The target is a HIT domain-containing protein.

Target sequence: MPDIPLDPRLVADSYPLTELPLCQLRLMDDSRYLWLILIPRRAGVSEVFELSPEDQHQLWREAAIIGKAIKAHRDGDKLNIASLGNMVPQLHIHVIVRHQGDAAWPGPVWGQGQAEPYDKEYLAEVRERVLAIVSGIRFSD

Starting minibinder: SEERERHMEEARERLAEMIKGLPENLRNILMSMLDVLLENMFGDEDDDEEEELVRPLPINYPDENGEEAVAKVTLDVRKDADGEVTIELDVQ

Here is the predicted structure of the unmutated complex.
Amino acid sequence: MPDIPLDPRLVADSYPLTELPLCQLRLMDDSRYLWLILIPRRAGVSEVFELSPEDQHQLWREAAIIGKAIKAHRDGDKLNIASLGNMVPQLHIHVIVRHQGDAAWPGPVWGQGQAEPYDKEYLAEVRERVLAIVSGIRFSD
Amino acid sequence: SEERERHMEEARERLAEMIKGLPENLRNILMSMLDVLLENMFGDEDDDEEEELVRPLPINYPDENGEEAVAKVTLDVRKDADGEVTIELDVQ
Repeated sequence: MPDIPLDPRLVADSYPLTELPLCQLRLMDDSRYLWLILIPRRAGVSEVFELSPEDQHQLWREAAIIGKAIKAHRDGDKLNIASLGNMVPQLHIHVIVRHQGDAAWPGPVWGQGQAEPYDKEYLAEVRERVLAIVSGIRFSD
Repeated sequence: SEERERHMEEARERLAEMIKGLPENLRNILMSMLDVLLENMFGDEDDDEEEELVRPLPINYPDENGEEAVAKVTLDVRKDADGEVTIELDVQ
């Protein structure tokens, strides 16, 4: 899969982790949640329906598999999967583990308080854990 | 089983030695990746036809100065019929 340019705001607001068969996987810089984003490596895509049907299926497969794994890892109460894009039009899918009593519960994470940037040690711990989880997953048929 | 645990521990020791010269955060990531792969390989009800291959991955990590770095890692871990583990590692 070729690299694609990323919107500078996605770069500024998150850390790269690795690449999945379709998506680049990144960690949002808000330690209040385990919050990943998946960015399909398809240039010029802003809406899900601009992807081929095969890519749409693969996108949801990657989001669901990653989501299930990180939800289990964190013993989460819910998983939130969302596509917004009002501020950053480049297509990116949010995958967020939620717990009762987390900062925004029961609302969506957007518009609730301020992001709490990761400190260096916790970032390394979360990065390590997510990468280990991903290494054990098959994302393609 | 005790034999299973012994094979897994030997694999961990081998990888730890192979990566000794790499940055600490990258070593931690690689050891954690091995742990997950070993649990999959030695887990109950393993399919006999399942071949565990680690795809090449770009691994993003903070280097010794806290700067973002990337390594392209191929970590290939295999188990034979006797439970012995072989590890092939390439880091670029």

Every structure and every effect on binding described here is computed, so treat each as a plausible estimate rather than a measurement.

## Round 1

Would we regret ordering the binder with I29->H and N40->H?

Prediction: Probably; binding gets far worse. Both positions are in the binder's second helix, where I29 rests against target E128 and L131, and N40 hydrogen-bonds to the backbone of target G136. The variant cannot be placed reliably, so its contacts are unknown, though polar histidine may be a poor neighbour for L131. The starting design remains the current lead.

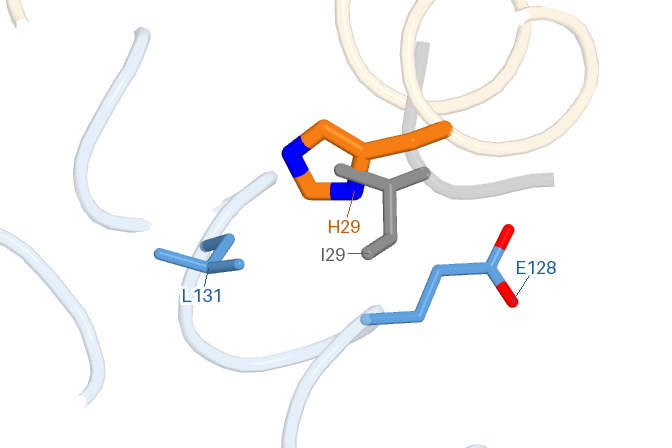
Binder I29->H beside target E128 and L131, with the old side chain gray, the new one orange and target residues blue. Throughout, dashed lines are the polar contacts of just the one model drawn; a bond that most other predictions lack is treated as absent in the text.

## Round 2

Could P58->V with D80->N boost affinity for the target?

Prediction: Yes, binding likely improves. In the binder's second strand, V58 keeps proline's backbone hydrogen bond to target T18 and its packing against E19. Binder position 80 makes no lasting contact either way, and I59 loses touch with target L131. The contacts do not explain the gain, but valine generally suits a strand better than proline. Both mutations enter the current lead.

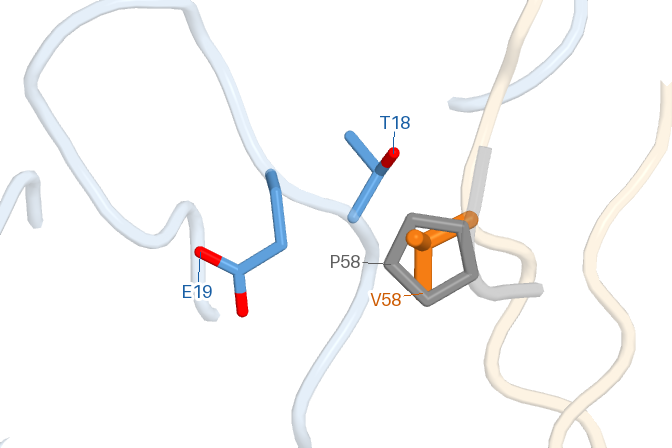
Binder P58->V beside target T18 and E19.

## Round 3

In which direction do M33->Y and L37->V shift affinity?

Prediction: Downward; affinity likely drops steeply. In the second helix, Y33 lies against target A132 and S135 as methionine does, and adds a hydrogen bond to the S135 backbone. Shortening binder L37 removes a faint contact with target S135 and G136. The rigid ring may fit poorly, or valine may weaken the helix. Neither mutation is kept.

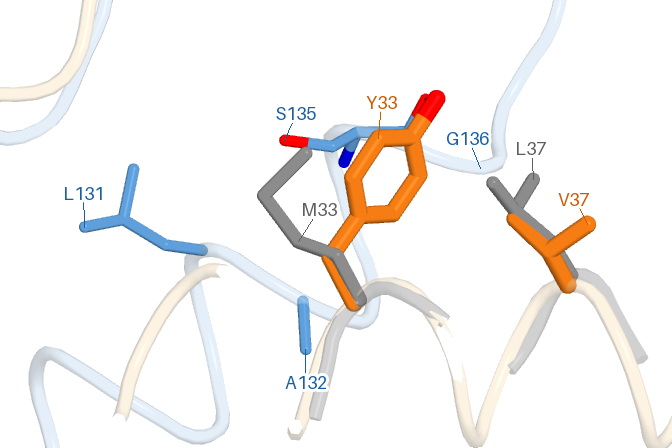
Binder M33->Y and L37->V beside target L131, A132, S135 and G136.

## Round 4

With E67->N and E68->D, would the binder lose grip on the target?

Prediction: Yes, its grip is expected to loosen greatly. In the third strand, position 67 has no stable contact before or after, but E68 forms a salt bridge with target R127 that D68 lacks. Aspartate has the same charge and is one carbon shorter, which suggests that reach matters. The current lead stands.

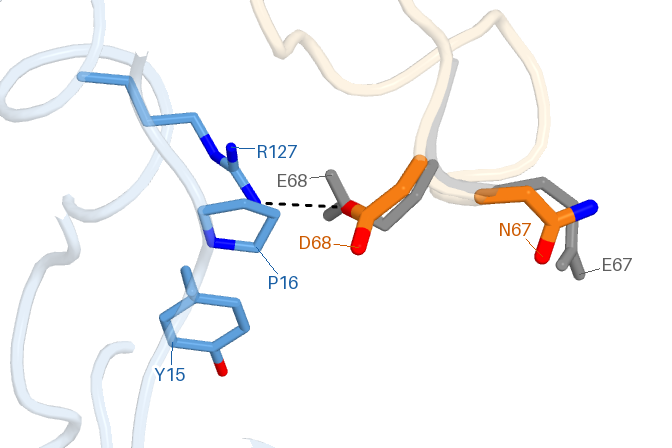
Binder E67->N and E68->D with target Y15, P16 and R127.

## Round 5

Is L57->T with N60->K an order we would regret?

Prediction: Probably; modelled binding is much weaker. In the current lead's second strand, L57 leans on target S135, while N60 nestles against target P16 and L17 and hydrogen-bonds to L17 and R127. No dependable bound arrangement emerges for the variant. Lysine plausibly cannot reproduce the short amide's bond to the L17 backbone, though losing leucine may also hurt. Both are dropped.

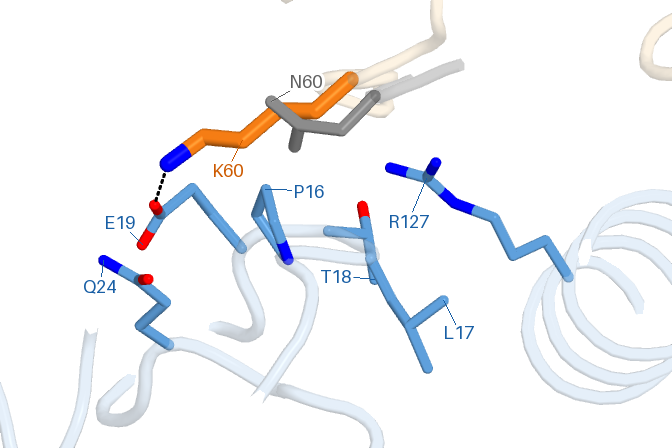
Binder N60->K with target P16, L17, T18 and R127.

## Round 6

Might N25->R and S32->T strengthen binding?

Prediction: No, they likely reduce it sharply. In the second helix, N25 only grazes target A124, whereas R25 forms salt bridges with target E121 and E128. Meanwhile, T32 gives up serine's hydrogen bond and packing with E128 and meets target A132 instead. The new bridges may not repay that loss, but the two effects cannot be separated. The current lead is unchanged.

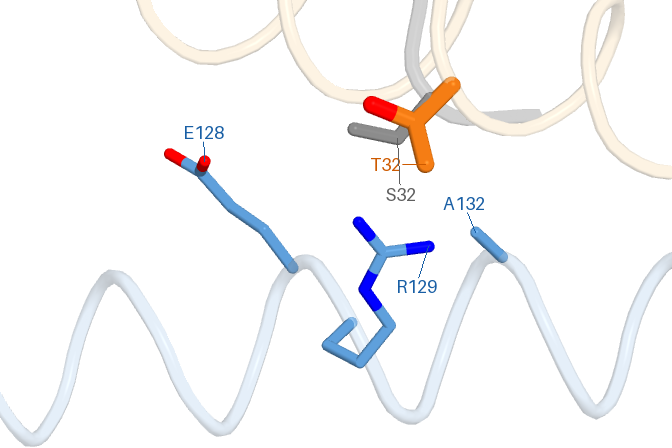
Binder S32->T beside target E128, R129 and A132.

## Round 7

Which way does affinity move with N28->E and M33->F?

Prediction: Downward, and likely a long way. In the second helix, N28 brushes target E128, and M33 covers target A132 and S135. The variant's position on the target is uncertain. Glutamate could be repelled by E128, and phenylalanine, like tyrosine earlier, may fit less well than flexible methionine. Neither goes forward.

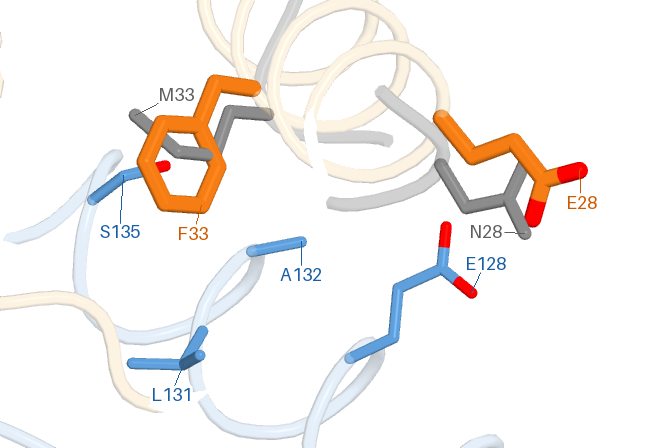
Binder N28->E and M33->F with target E128, L131, A132 and S135.

## Round 8

Would R55->W and V58->A loosen the binder's hold?

Prediction: Yes, its hold likely loosens. Binder loop residue R55 skims target R138, while W55 finds no steady partner. A58 keeps the backbone hydrogen bond to target T18 but loses the packing against E19 that both proline and valine provide, so alanine may be too small. The current lead stays.

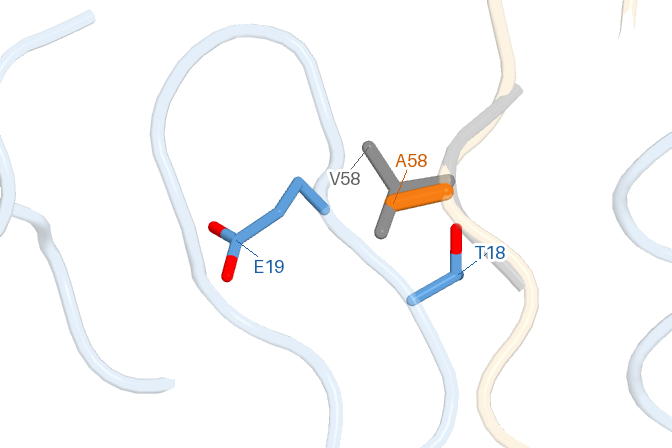
Binder V58->A beside target T18 and E19.

## Round 9

Would we be sorry to have ordered I29->H with R55->N?

Prediction: Probably; computed binding is far worse. H29 still meets target E128 and L131 and also reaches R127, while N55 loses the marginal contact with target R138. Binder I59 regains target L131, but N60 loses its packing and backbone-to-backbone hydrogen bond with target L17. A change in the helix may thus disturb how the strand sits. Both mutations are discarded.

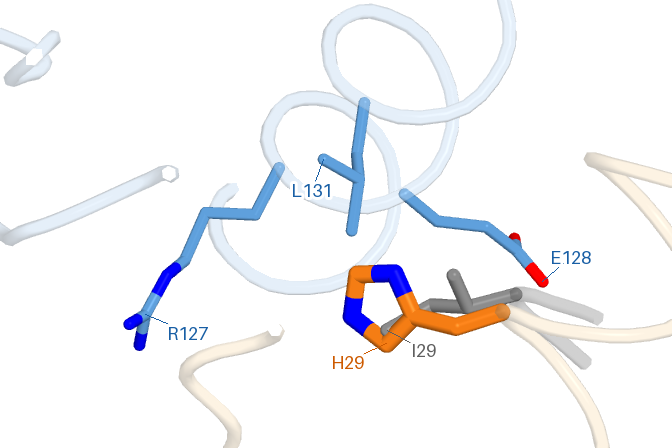
Binder I29->H beside target R127, E128 and L131.

## Round 10

Could I29->F and L53->K raise affinity?

Prediction: No, they likely lower it greatly. In the current lead, I29 sits against target E128 and L131, and L53, in the first strand, just reaches target R138. The variant yields no trustworthy complex to inspect. Phenylalanine is hydrophobic but perhaps too bulky, and lysine could be repelled by R138. Neither is retained.

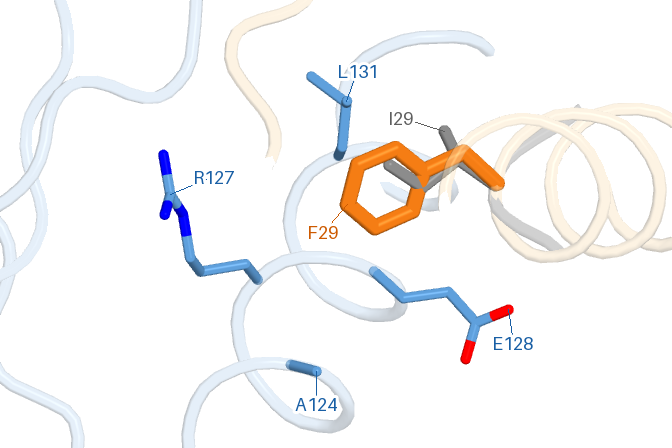
Binder I29->F with target A124, R127, E128 and L131.

## Round 11

Where does affinity go with E52->L and L57->K?

Prediction: Downward; a large drop is expected. In the first strand, L52 loses glutamate's glancing contact with target R138. In the second, K57 loses leucine's packing against target S135. Threonine at 57 also accompanies a large drop, hinting that this spot prefers a nonpolar side chain, although neither substitution is tested alone. The current lead holds.

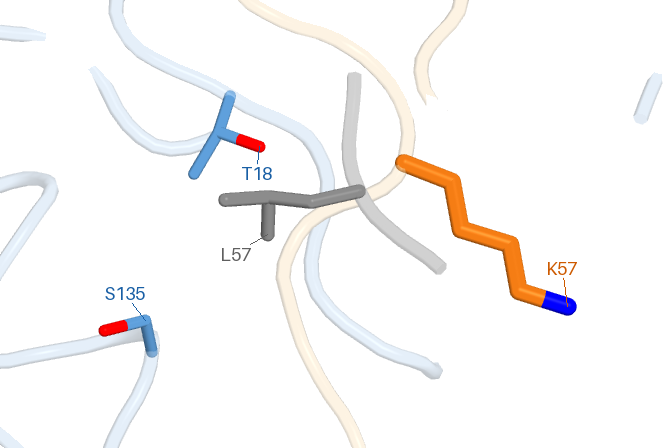
Binder L57->K with target T18 and S135.

## Round 12

If we made N28->H and I29->H, would the binder's grip slip?

Prediction: Yes, it would likely slip badly. Locally little changes: H28 still grazes target E128, and H29 lies against E128 and L131. Yet as in round 9, binder I59 gains target L131 while N60 loses its packing and backbone pairing with target L17. I29->H is common to both rounds, making it the likeliest cause. The pair is set aside.

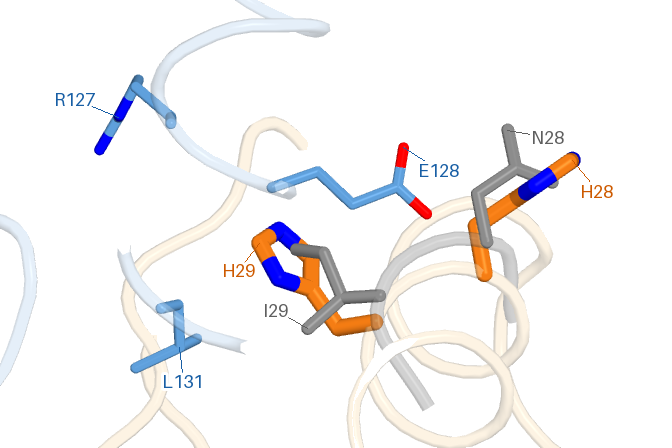
Binder N28->H and I29->H beside target R127, E128 and L131.

## Round 13

Would ordering E10->R with P62->E be cause for regret?

Prediction: No, modelled binding improves greatly. In the second strand, P62 hardly reaches target R127, whereas E62 lies against target K120 and forms a salt bridge with it. Position 10, in the first helix, has no steady target contact in either form. The new charge pair is the likelier explanation, though R10 could help indirectly. Both mutations join the current lead.

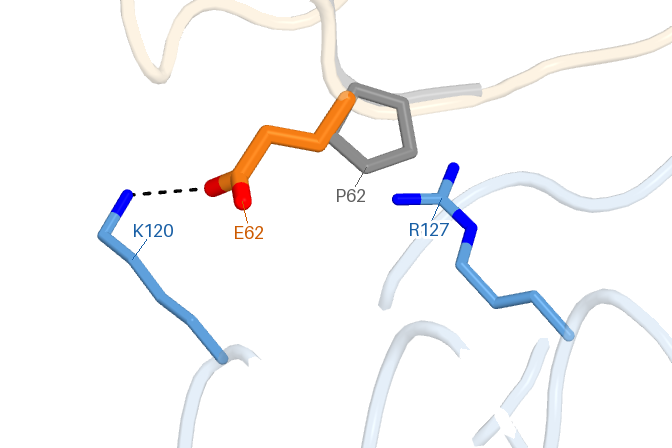
Binder P62->E with target K120 and R127.

## Round 14

Can M33->Q and E68->S give binding a boost?

Prediction: No, binding likely falls a long way. In the current lead, M33 rests on target S135 and E68 pairs with target R127. The variant has no reliable docked position, so we can only infer that glutamine is too polar for that packing, or that short, neutral serine cannot replace the salt bridge. Neither is adopted.

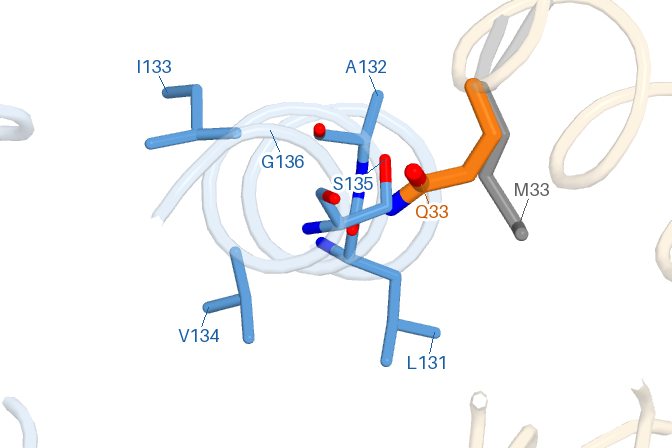
Binder M33->Q, laid onto the earlier design's pose, with target L131 through G136.

## Round 15

In which direction do I29->N and E68->Q push affinity?

Prediction: Downward; affinity likely drops sharply. N29 touches target E128 and hydrogen-bonds to it through its own backbone, but loses target L131. Q68 keeps a hydrogen bond to target R127 without the charge pairing, and binder N60 loses its backbone bond to R127. Hydrogen bonds seem poor substitutes here for hydrophobic packing and a salt bridge. The current lead remains.

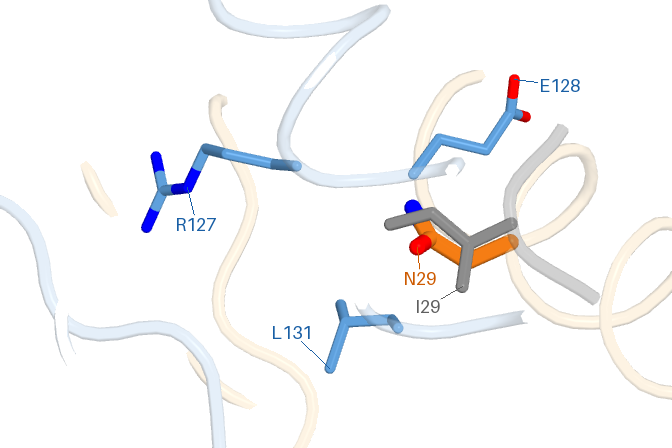
Binder I29->N beside target R127, E128 and L131.

## Round 16

Would a variant with N28->E and E62->P lose its hold?

Prediction: Yes, its hold is expected to weaken greatly. Restoring proline removes the packing and salt bridge with target K120, leaving a faint contact with R127. Binder E28 also puts a negative charge close to target E128, where asparagine is neutral. Both lost attraction and added repulsion may contribute, and neither mutation is kept.

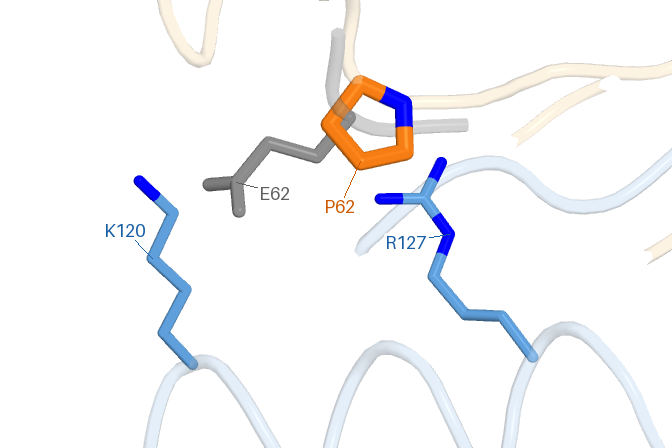
Binder E62->P with target K120 and R127.

## What this target wants

The best design comes from round 13. It carries E10->R, P58->V, P62->E and D80->N, has a confidently modelled interface, and is predicted to bind far better than the start.

Final sequence: SEERERHMERARERLAEMIKGLPENLRNILMSMLDVLLENMFGDEDDDEEEELVRPLVINYEDENGEEAVAKVTLDVRKNADGEVTIELDVQ

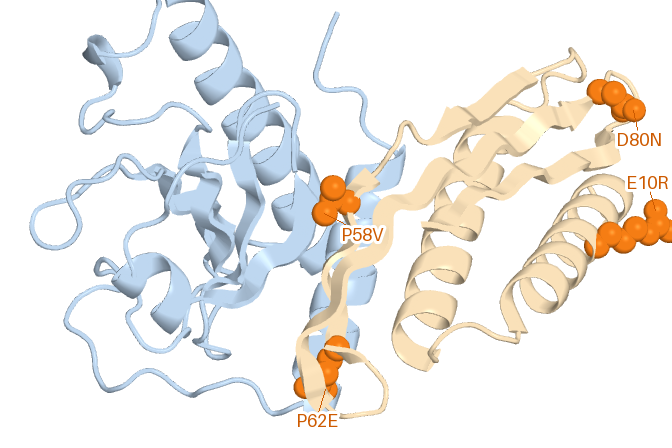
The final complex, with the target pale blue, the binder pale orange and side chains that differ from the start as orange spheres.

Because the mutations come in pairs, preferences at single positions are inferences. Along the binder's second helix, the predictions favor aliphatic I29 against target E128 and L131, small polar S32 bonding to E128, flexible M33 on S135, and compact V36 on A132. Nonpolar V54 and L57 in the binder's strands also meet target S135.

Further along the strands, the predictions favor valine at binder position 58, beside target T18 and E19, and asparagine at 60, bonding to the backbone of target L17. They favor glutamates at 62 and 68, with the charge and reach to pair with target K120 and R127.

They disfavor polar or aromatic replacements at binder positions 29 and 33, polar residues at 57, a shorter or neutral side chain at 68, and a negative charge at 28 next to target E128.